# Substitutions in a minibinder against a HicB family antitoxin

The target was a type II toxin-antitoxin system HicB family antitoxin from Bacillales.

Target sequence: MKKEFKQTAVFYYEHHYAKKGDYQIHVRFPDLLALGLPAFTVGNSLEDAIEAAKEILEMMVECAEEDGIVLPDPTPIEMIQIDRGFDLDAPPFRILVEHVSIYL

Starting minibinder: MPRRRGRLLYLVRDADGRVLDVTRRDEDVDIDDFFRRLGAREIYGQRTRNFEFRVFEAEDDDDGDRFRRYIIVRLER

Folding the sequences together gives this model.
Amino acid sequence: MKKEFKQTAVFYYEHHYAKKGDYQIHVRFPDLLALGLPAFTVGNSLEDAIEAAKEILEMMVECAEEDGIVLPDPTPIEMIQIDRGFDLDAPPFRILVEHVSIYL
Amino acid sequence: MPRRRGRLLYLVRDADGRVLDVTRRDEDVDIDDFFRRLGAREIYGQRTRNFEFRVFEAEDDDDGDRFRRYIIVRLER
Repeated sequence: MKKEFKQTAVFYYEHHYAKKGDYQIHVRFPDLLALGLPAFTVGNSLEDAIEAAKEILEMMVECAEEDGIVLPDPTPIEMIQIDRGFDLDAPPFRILVEHVSIYL
Repeated sequence: MPRRRGRLLYLVRDADGRVLDVTRRDEDVDIDDFFRRLGAREIYGQRTRNFEFRVFEAEDDDDGDRFRRYIIVRLER
């Protein structure tokens, strides 16, 4: 029987540099990034970004198991800190905070 | 050196932080030669039963101030 593994992701919407009206969505998992795992990806729509986020999350679980890292409970959505000083030189025009789930 | 199949993320930003290129695709690479020629620095590496996972960060080749980041996932089968 498969179990749900859930993490909190931040979706940063950034305008495409050349294609007017286009954008991409950068995804970061702050709880996993804090552990030194490279838990980030990108998509060209919310649907694509969610699928990419699930893919990276699956890989992070396997990497963590190999290193013996116990993955933390996700920080609740309302507790996630979104800092103006996050490492994006071009500020996003929309930010979404949501859970992403995979089944192991 | 043999080429290996990877699931890759290419993310390139210019010096102003604008995203110049975003690609996720499968690609056959000689991974060490590929990232050596880009001047890329490995910032993460792990080998699991199913894949080898490595992340590289590269600096721009025009004037040295831009960042390029790549994710390599290799499937061992």

All structures and binding outcomes below are computed predictions, with no affinity measurements behind them.

## Arg7Asn/Arg24Tyr

Arg7Asn/Arg24Tyr was predicted to bind far worse than the starting design, which remained the baseline. Binder Arg7 had formed a salt bridge with target Glu55, while Arg24 paired with target Asp48 and hydrogen-bonded to the Val42 backbone. The mutant could not be placed reliably, plausibly because neutral side chains no longer complemented these acids.

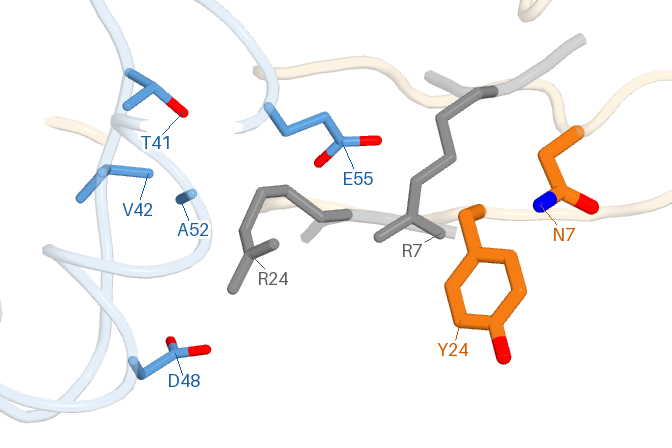
Arg7Asn/Arg24Tyr overlaid on the baseline pose near target Val42, Asp48 and Glu55, with old side chains gray, new ones orange and target residues blue. Throughout, dashed lines are the polar contacts of just the one model drawn; the text counts only contacts that most of the models share.

## Leu9Ile/Val22Ala

Leu9Ile/Val22Ala was computed to stabilize binding and became the baseline. Both binder strand positions had rested against target Val42; now Ile9 met Thr41 and Ala22 met Gln24. Binder Leu11 moved from target His26 to Phe40 and Val42, and Val19 reached target Glu14. Together, the substitutions may have let the strands fit more closely.

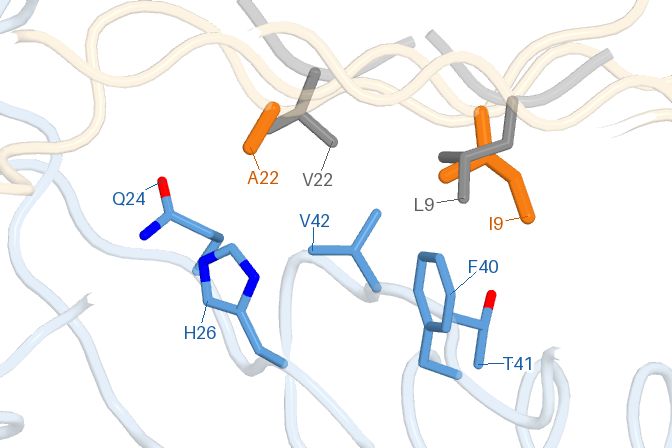
Leu9Ile/Val22Ala beside target Gln24, Phe40, Thr41 and Val42.

## Leu20Tyr/Arg68Tyr

With Leu20Tyr/Arg68Tyr, the binder's predicted hold loosened greatly, and the pair was discarded. Binder Leu20 had lain against target Tyr17, whereas Arg68 only grazed target Phe86. A bulky ring may have crowded Tyr17, but no dependable pose emerged to show this.

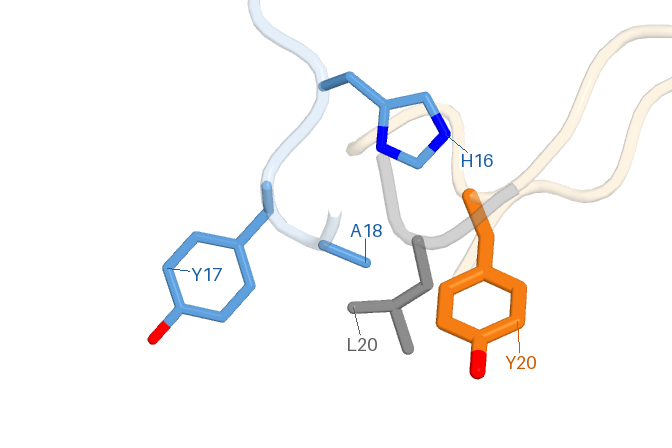
Leu20Tyr superimposed on the baseline pose near target His16, Tyr17 and Ala18.

## Thr23Arg/Arg74Thr

Thr23Arg/Arg74Thr was expected to leave the binder much less able to bind, and was dropped. Binder Thr23 had brushed target Val42, and Arg74 had leaned on target Met59. The mutant's placement was uncertain; threonine may have been too short to reach Met59, or the new arginine too large.

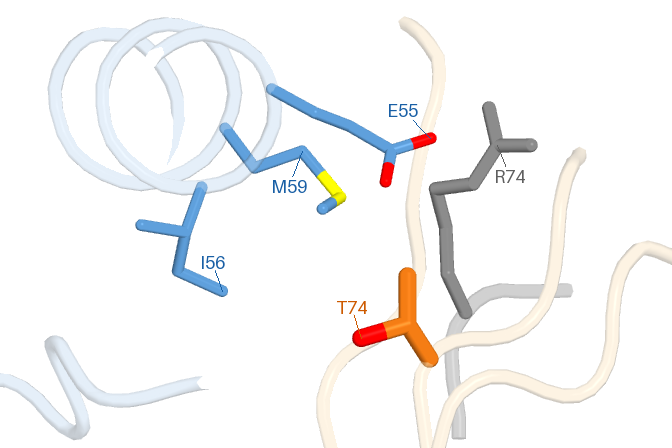
Arg74Thr overlaid on the baseline pose near target Glu55, Ile56 and Met59.

## Arg7Met/Arg13Leu

Arg7Met/Arg13Leu was predicted to reduce affinity sharply, so the baseline stood. Binder Arg7 had paired with target Glu55, and Arg13 with target Glu14 while also touching Phe86. Hydrophobic replacements cannot form salt bridges, which may explain why no credible complex was found.

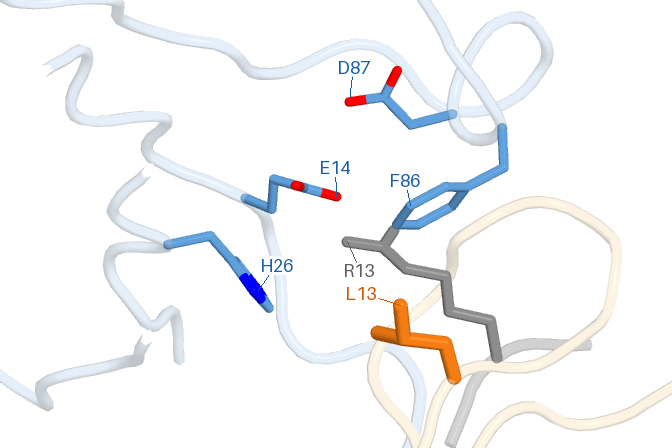
Arg13Leu superimposed on the baseline pose near target Glu14, His26 and Phe86.

## Asp16Arg/Ile72Leu

The modelled binding of Asp16Arg/Ile72Leu was judged better, and both substitutions were carried forward. Binder loop residue Asp16 had sat near the like charge of target Asp89, with which Arg16 now formed a salt bridge. Binder Leu72 contacted target Phe40, as isoleucine had. Exchanging repulsion for attraction was the likelier cause, although neither substitution was tested alone.

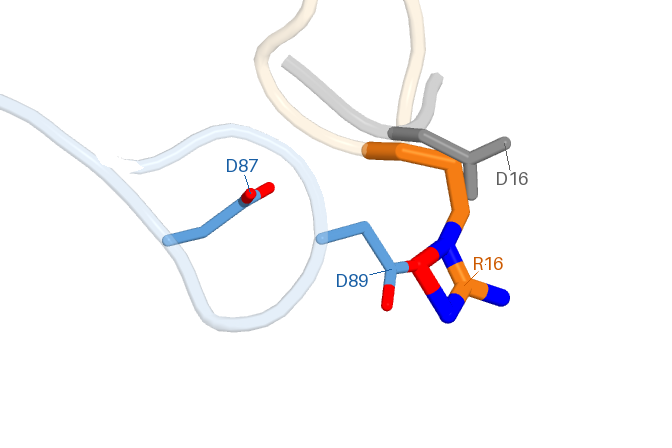
Asp16Arg beside target Asp87 and Asp89.

## Arg18Ala/Arg74Leu

Arg18Ala/Arg74Leu was computed to be strongly destabilizing for binding and was rejected. Binder Arg18 had lain against target Tyr17 and Ala90, but alanine made no lasting contact. Binder Leu74 still touched target Met59 but lost the arginine's salt bridge to Glu55. The pose shifted, and binder Val19 lost its backbone hydrogen bond to target Tyr17, suggesting that one or both arginines had helped to position the binder.

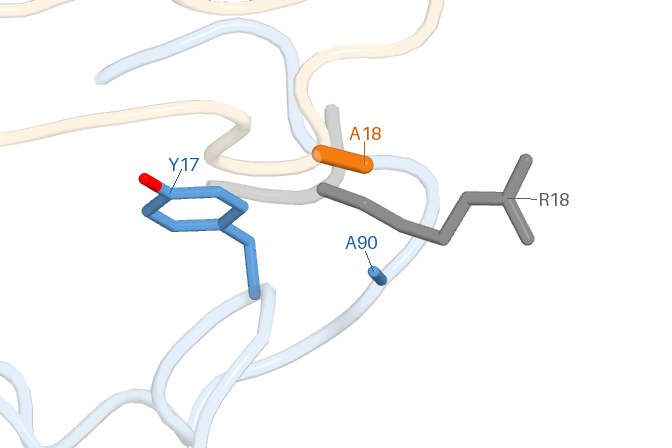
Arg18Ala beside target Tyr17 and Ala90.

## Arg16Gln/Phe51Asp

With Arg16Gln/Phe51Asp, the expected grip weakened markedly, and the baseline was kept. Binder Gln16 gave up the salt bridge to target Asp89. Binder Phe51 had covered Met59, Glu62 and Cys63 on the target helix, whereas aspartate lost that packing and put a negative charge beside Glu62. Either change could have been costly.

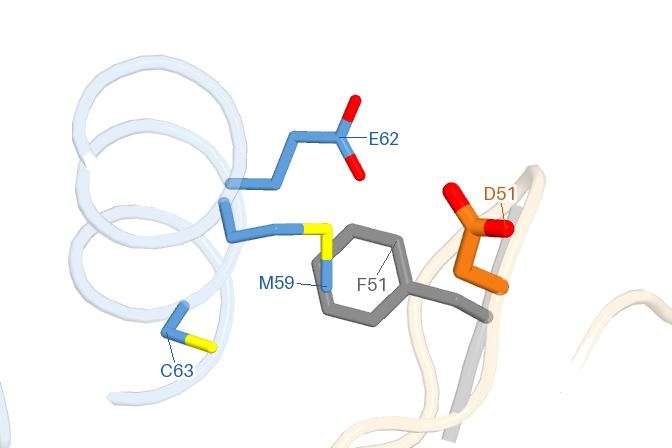
Phe51Asp beside target Met59, Glu62 and Cys63.

## Val29Ile/Asp65Glu

Val29Ile/Asp65Glu was predicted to leave the binder better able to bind, and this mutant became the baseline. Neither binder strand position touched the target consistently, before or after, so the contacts did not explain the gain.

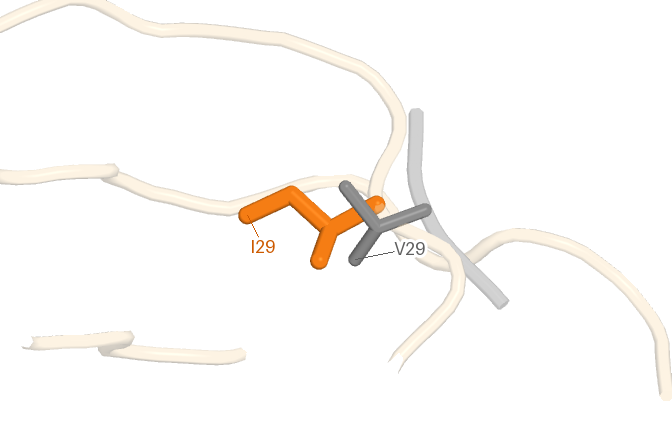
Val29Ile, with no target residue near enough to be drawn.

## Gly39Asn/Gln46Lys

Gly39Asn/Gln46Lys was predicted to preserve affinity and was not adopted. Binder position 39 stayed clear of the target. Binder Lys46 kept the glutamine's contacts with target Cys63 and Glu66, and turned its hydrogen bond with Asp67 into a salt bridge. Binder Tyr44 lost its own hydrogen bond to Asp67, perhaps offsetting any benefit.

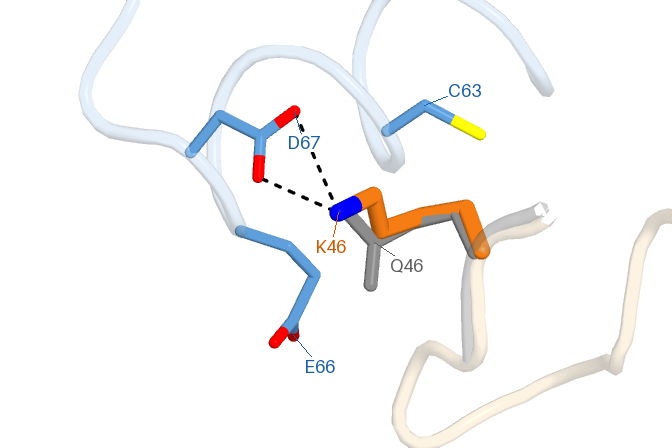
Gln46Lys beside target Cys63, Glu66 and Asp67.

## Arg7Glu/Asp21Leu

Arg7Glu/Asp21Leu was judged far worse in predicted binding and was set aside. Binder Asp21 had only skimmed target His16, while Arg7 had paired with target Glu55. Glutamate at position 7 would presumably repel that acid, though the mutant yielded no trustworthy pose.

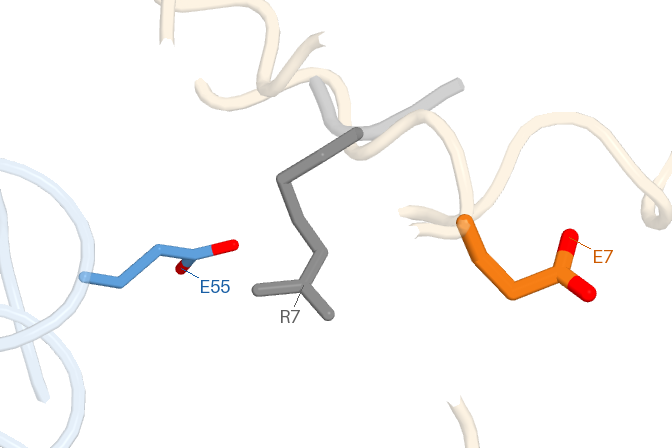
Arg7Glu overlaid on the baseline pose near target Glu55.

## Val19Ala/Leu20Val

Val19Ala/Leu20Val was computed to be neutral for binding, leaving the baseline unchanged. Binder Ala19 lost the valine's contacts with target Glu14, Gln24 and His26 but kept the backbone hydrogen bond to Tyr17, which binder Val20 also still touched. The backbone at position 19 therefore seemed more important than its side chain.

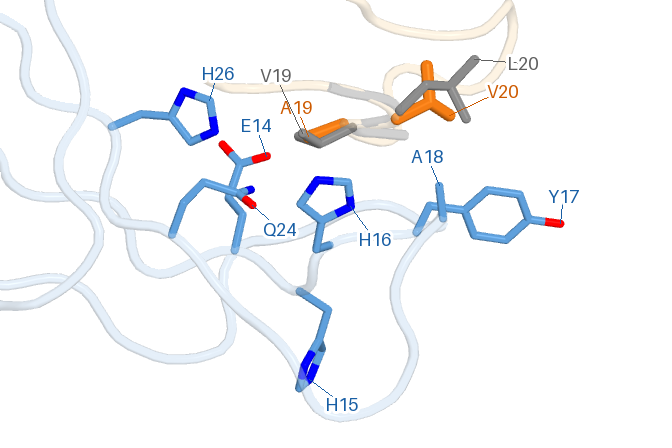
Val19Ala/Leu20Val beside target Glu14, Tyr17, Gln24 and His26.

## Leu20Val/Asn50Arg

With Leu20Val/Asn50Arg, the modelled hold stayed about the same, and neither substitution was retained. Binder Val20 again preserved the contact with target Tyr17. Binder Arg50 replaced the asparagine's hydrogen bond to target Glu62 with salt bridges to Glu58 and Glu62. Such loop contacts may gain little when water competes for the charges.

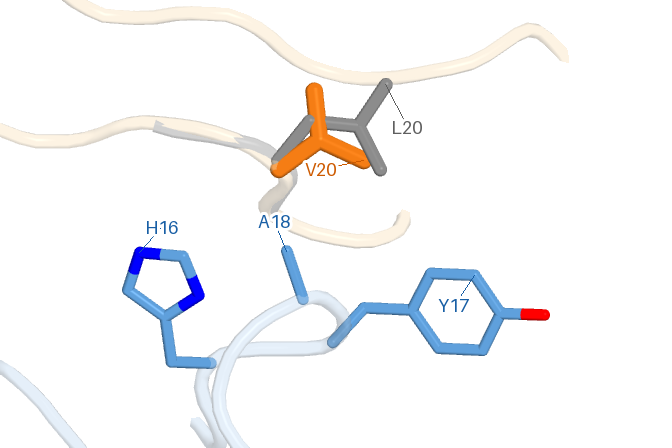
Leu20Val beside target His16, Tyr17 and Ala18.

## Arg7Lys/Ile9Asp

Arg7Lys/Ile9Asp was expected to leave the binder far less able to bind and was discarded. No reliable pose was obtained. Lysine preserved the charge with which binder Arg7 had engaged target Glu55, so suspicion fell on aspartate, a charged group where binder Ile9 had nestled against target Thr41. A specific need for arginine could not be excluded.

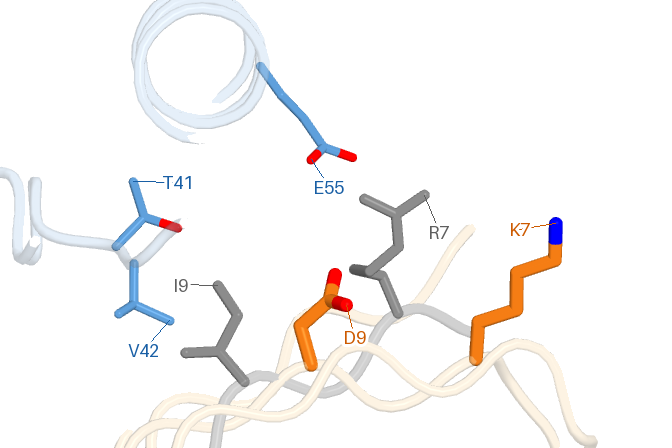
Arg7Lys/Ile9Asp superimposed on the baseline pose near target Thr41, Val42 and Glu55.

## Arg13Phe/Arg16Asp

Arg13Phe/Arg16Asp was predicted to reduce affinity severely and was rejected. The substitutions removed the charges that had paired with target Glu14 and Asp89, and the mutant's position was unresolved. Earlier designs had docked with binder Asp16, which implicated the loss of Arg13, alone or in combination.

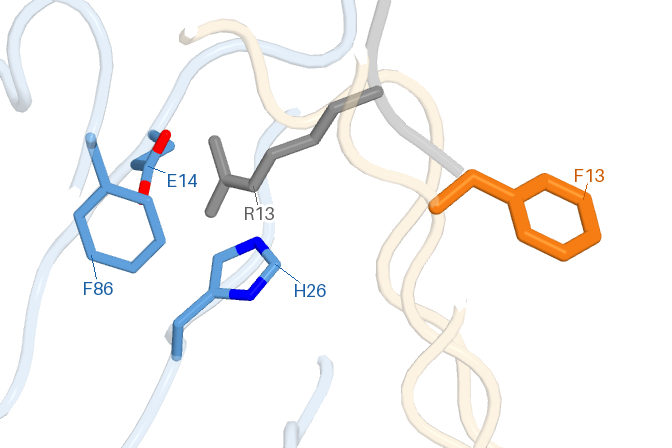
Arg13Phe overlaid on the baseline pose near target Glu14, His26 and Phe86.

## Arg18Ile/Phe51Trp

The computed binding of Arg18Ile/Phe51Trp was judged much worse, so the baseline stayed. Binder Ile18 still touched target Tyr17 and Ala90 but lost the arginine's hydrogen bond to Tyr17. Binder Trp51 merely grazed target Glu62 and no longer covered Met59 or Cys63, suggesting that the larger ring did not fit there.

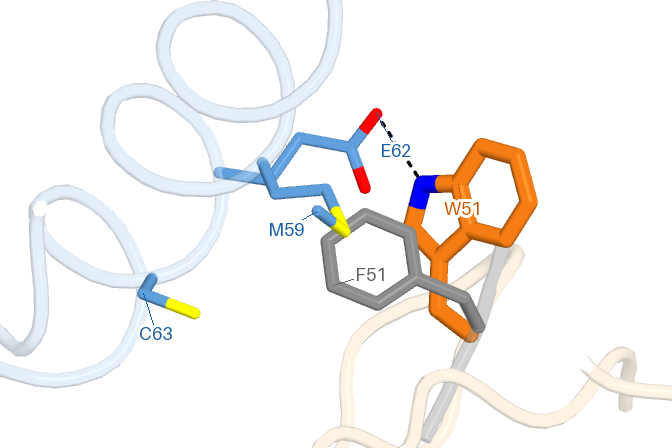
Phe51Trp beside target Met59, Glu62 and Cys63.

## Ala15Ile/Tyr70Phe

Ala15Ile/Tyr70Phe was predicted to destabilize binding greatly and was not kept. Binder position 15 lost a marginal contact with target Asp87, while Phe70 met target Phe40 as tyrosine had. These small changes hardly explained the outcome. Binder Arg18 detached from target Tyr17, however, and Leu11 from Val42, so the effect may have been indirect.

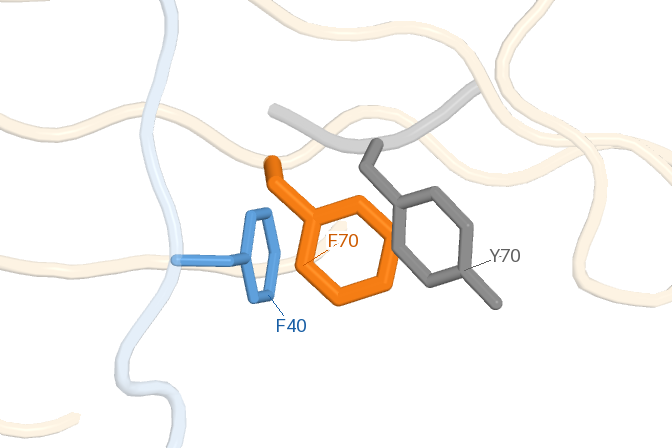
Tyr70Phe beside target Phe40.

## The resulting design

The best design carried Leu9Ile/Asp16Arg/Val22Ala/Val29Ile/Asp65Glu/Ile72Leu. It was predicted to bind far better than the starting design, with a confidently modelled interface.

Final sequence: MPRRRGRLIYLVRDARGRVLDATRRDEDIDIDDFFRRLGAREIYGQRTRNFEFRVFEAEDDDDGERFRRYILVRLER

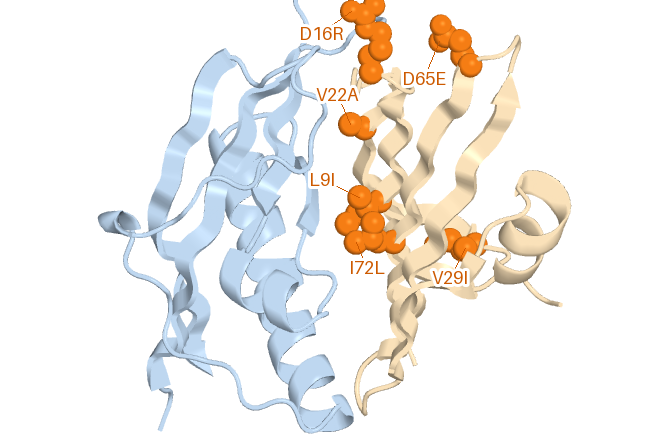
The final complex, with the target pale blue, the binder pale orange and side chains that differ from the start as orange spheres.

## What the target wants from a binder

The predictions favored hydrophobic packing combined with well-placed positive charges, though paired substitutions made each position's role an inference. Binder Ile9, Leu11, Tyr70 and Leu72 covered the target strand from Phe40 to Val42. Binder Phe51, which suited its site near target Met59 and Cys63, joined the unvaried Tyr44, Phe53 and Val55 over the target helix and Pro38 loop.

Arginine was favored at binder positions 7 and 24 opposite target Glu55 and Asp48, at 13 opposite Glu14, at 16 opposite Asp89, at 18 against Tyr17 and at 74 against Met59. Small or aliphatic side chains suited binder positions 19, 20 and 22, with the backbone at 19 bonded to target Tyr17. Neutral polar residues sufficed at binder positions 46 and 50, where added charge brought no predicted gain.

The predictions argued against replacing those arginines, placing acids at binder positions 7, 9, 16 or 51, and introducing larger rings at 20 or 51. They also advised caution at binder positions 15 and 70, where a mild-looking pair of substitutions carried a large computed cost.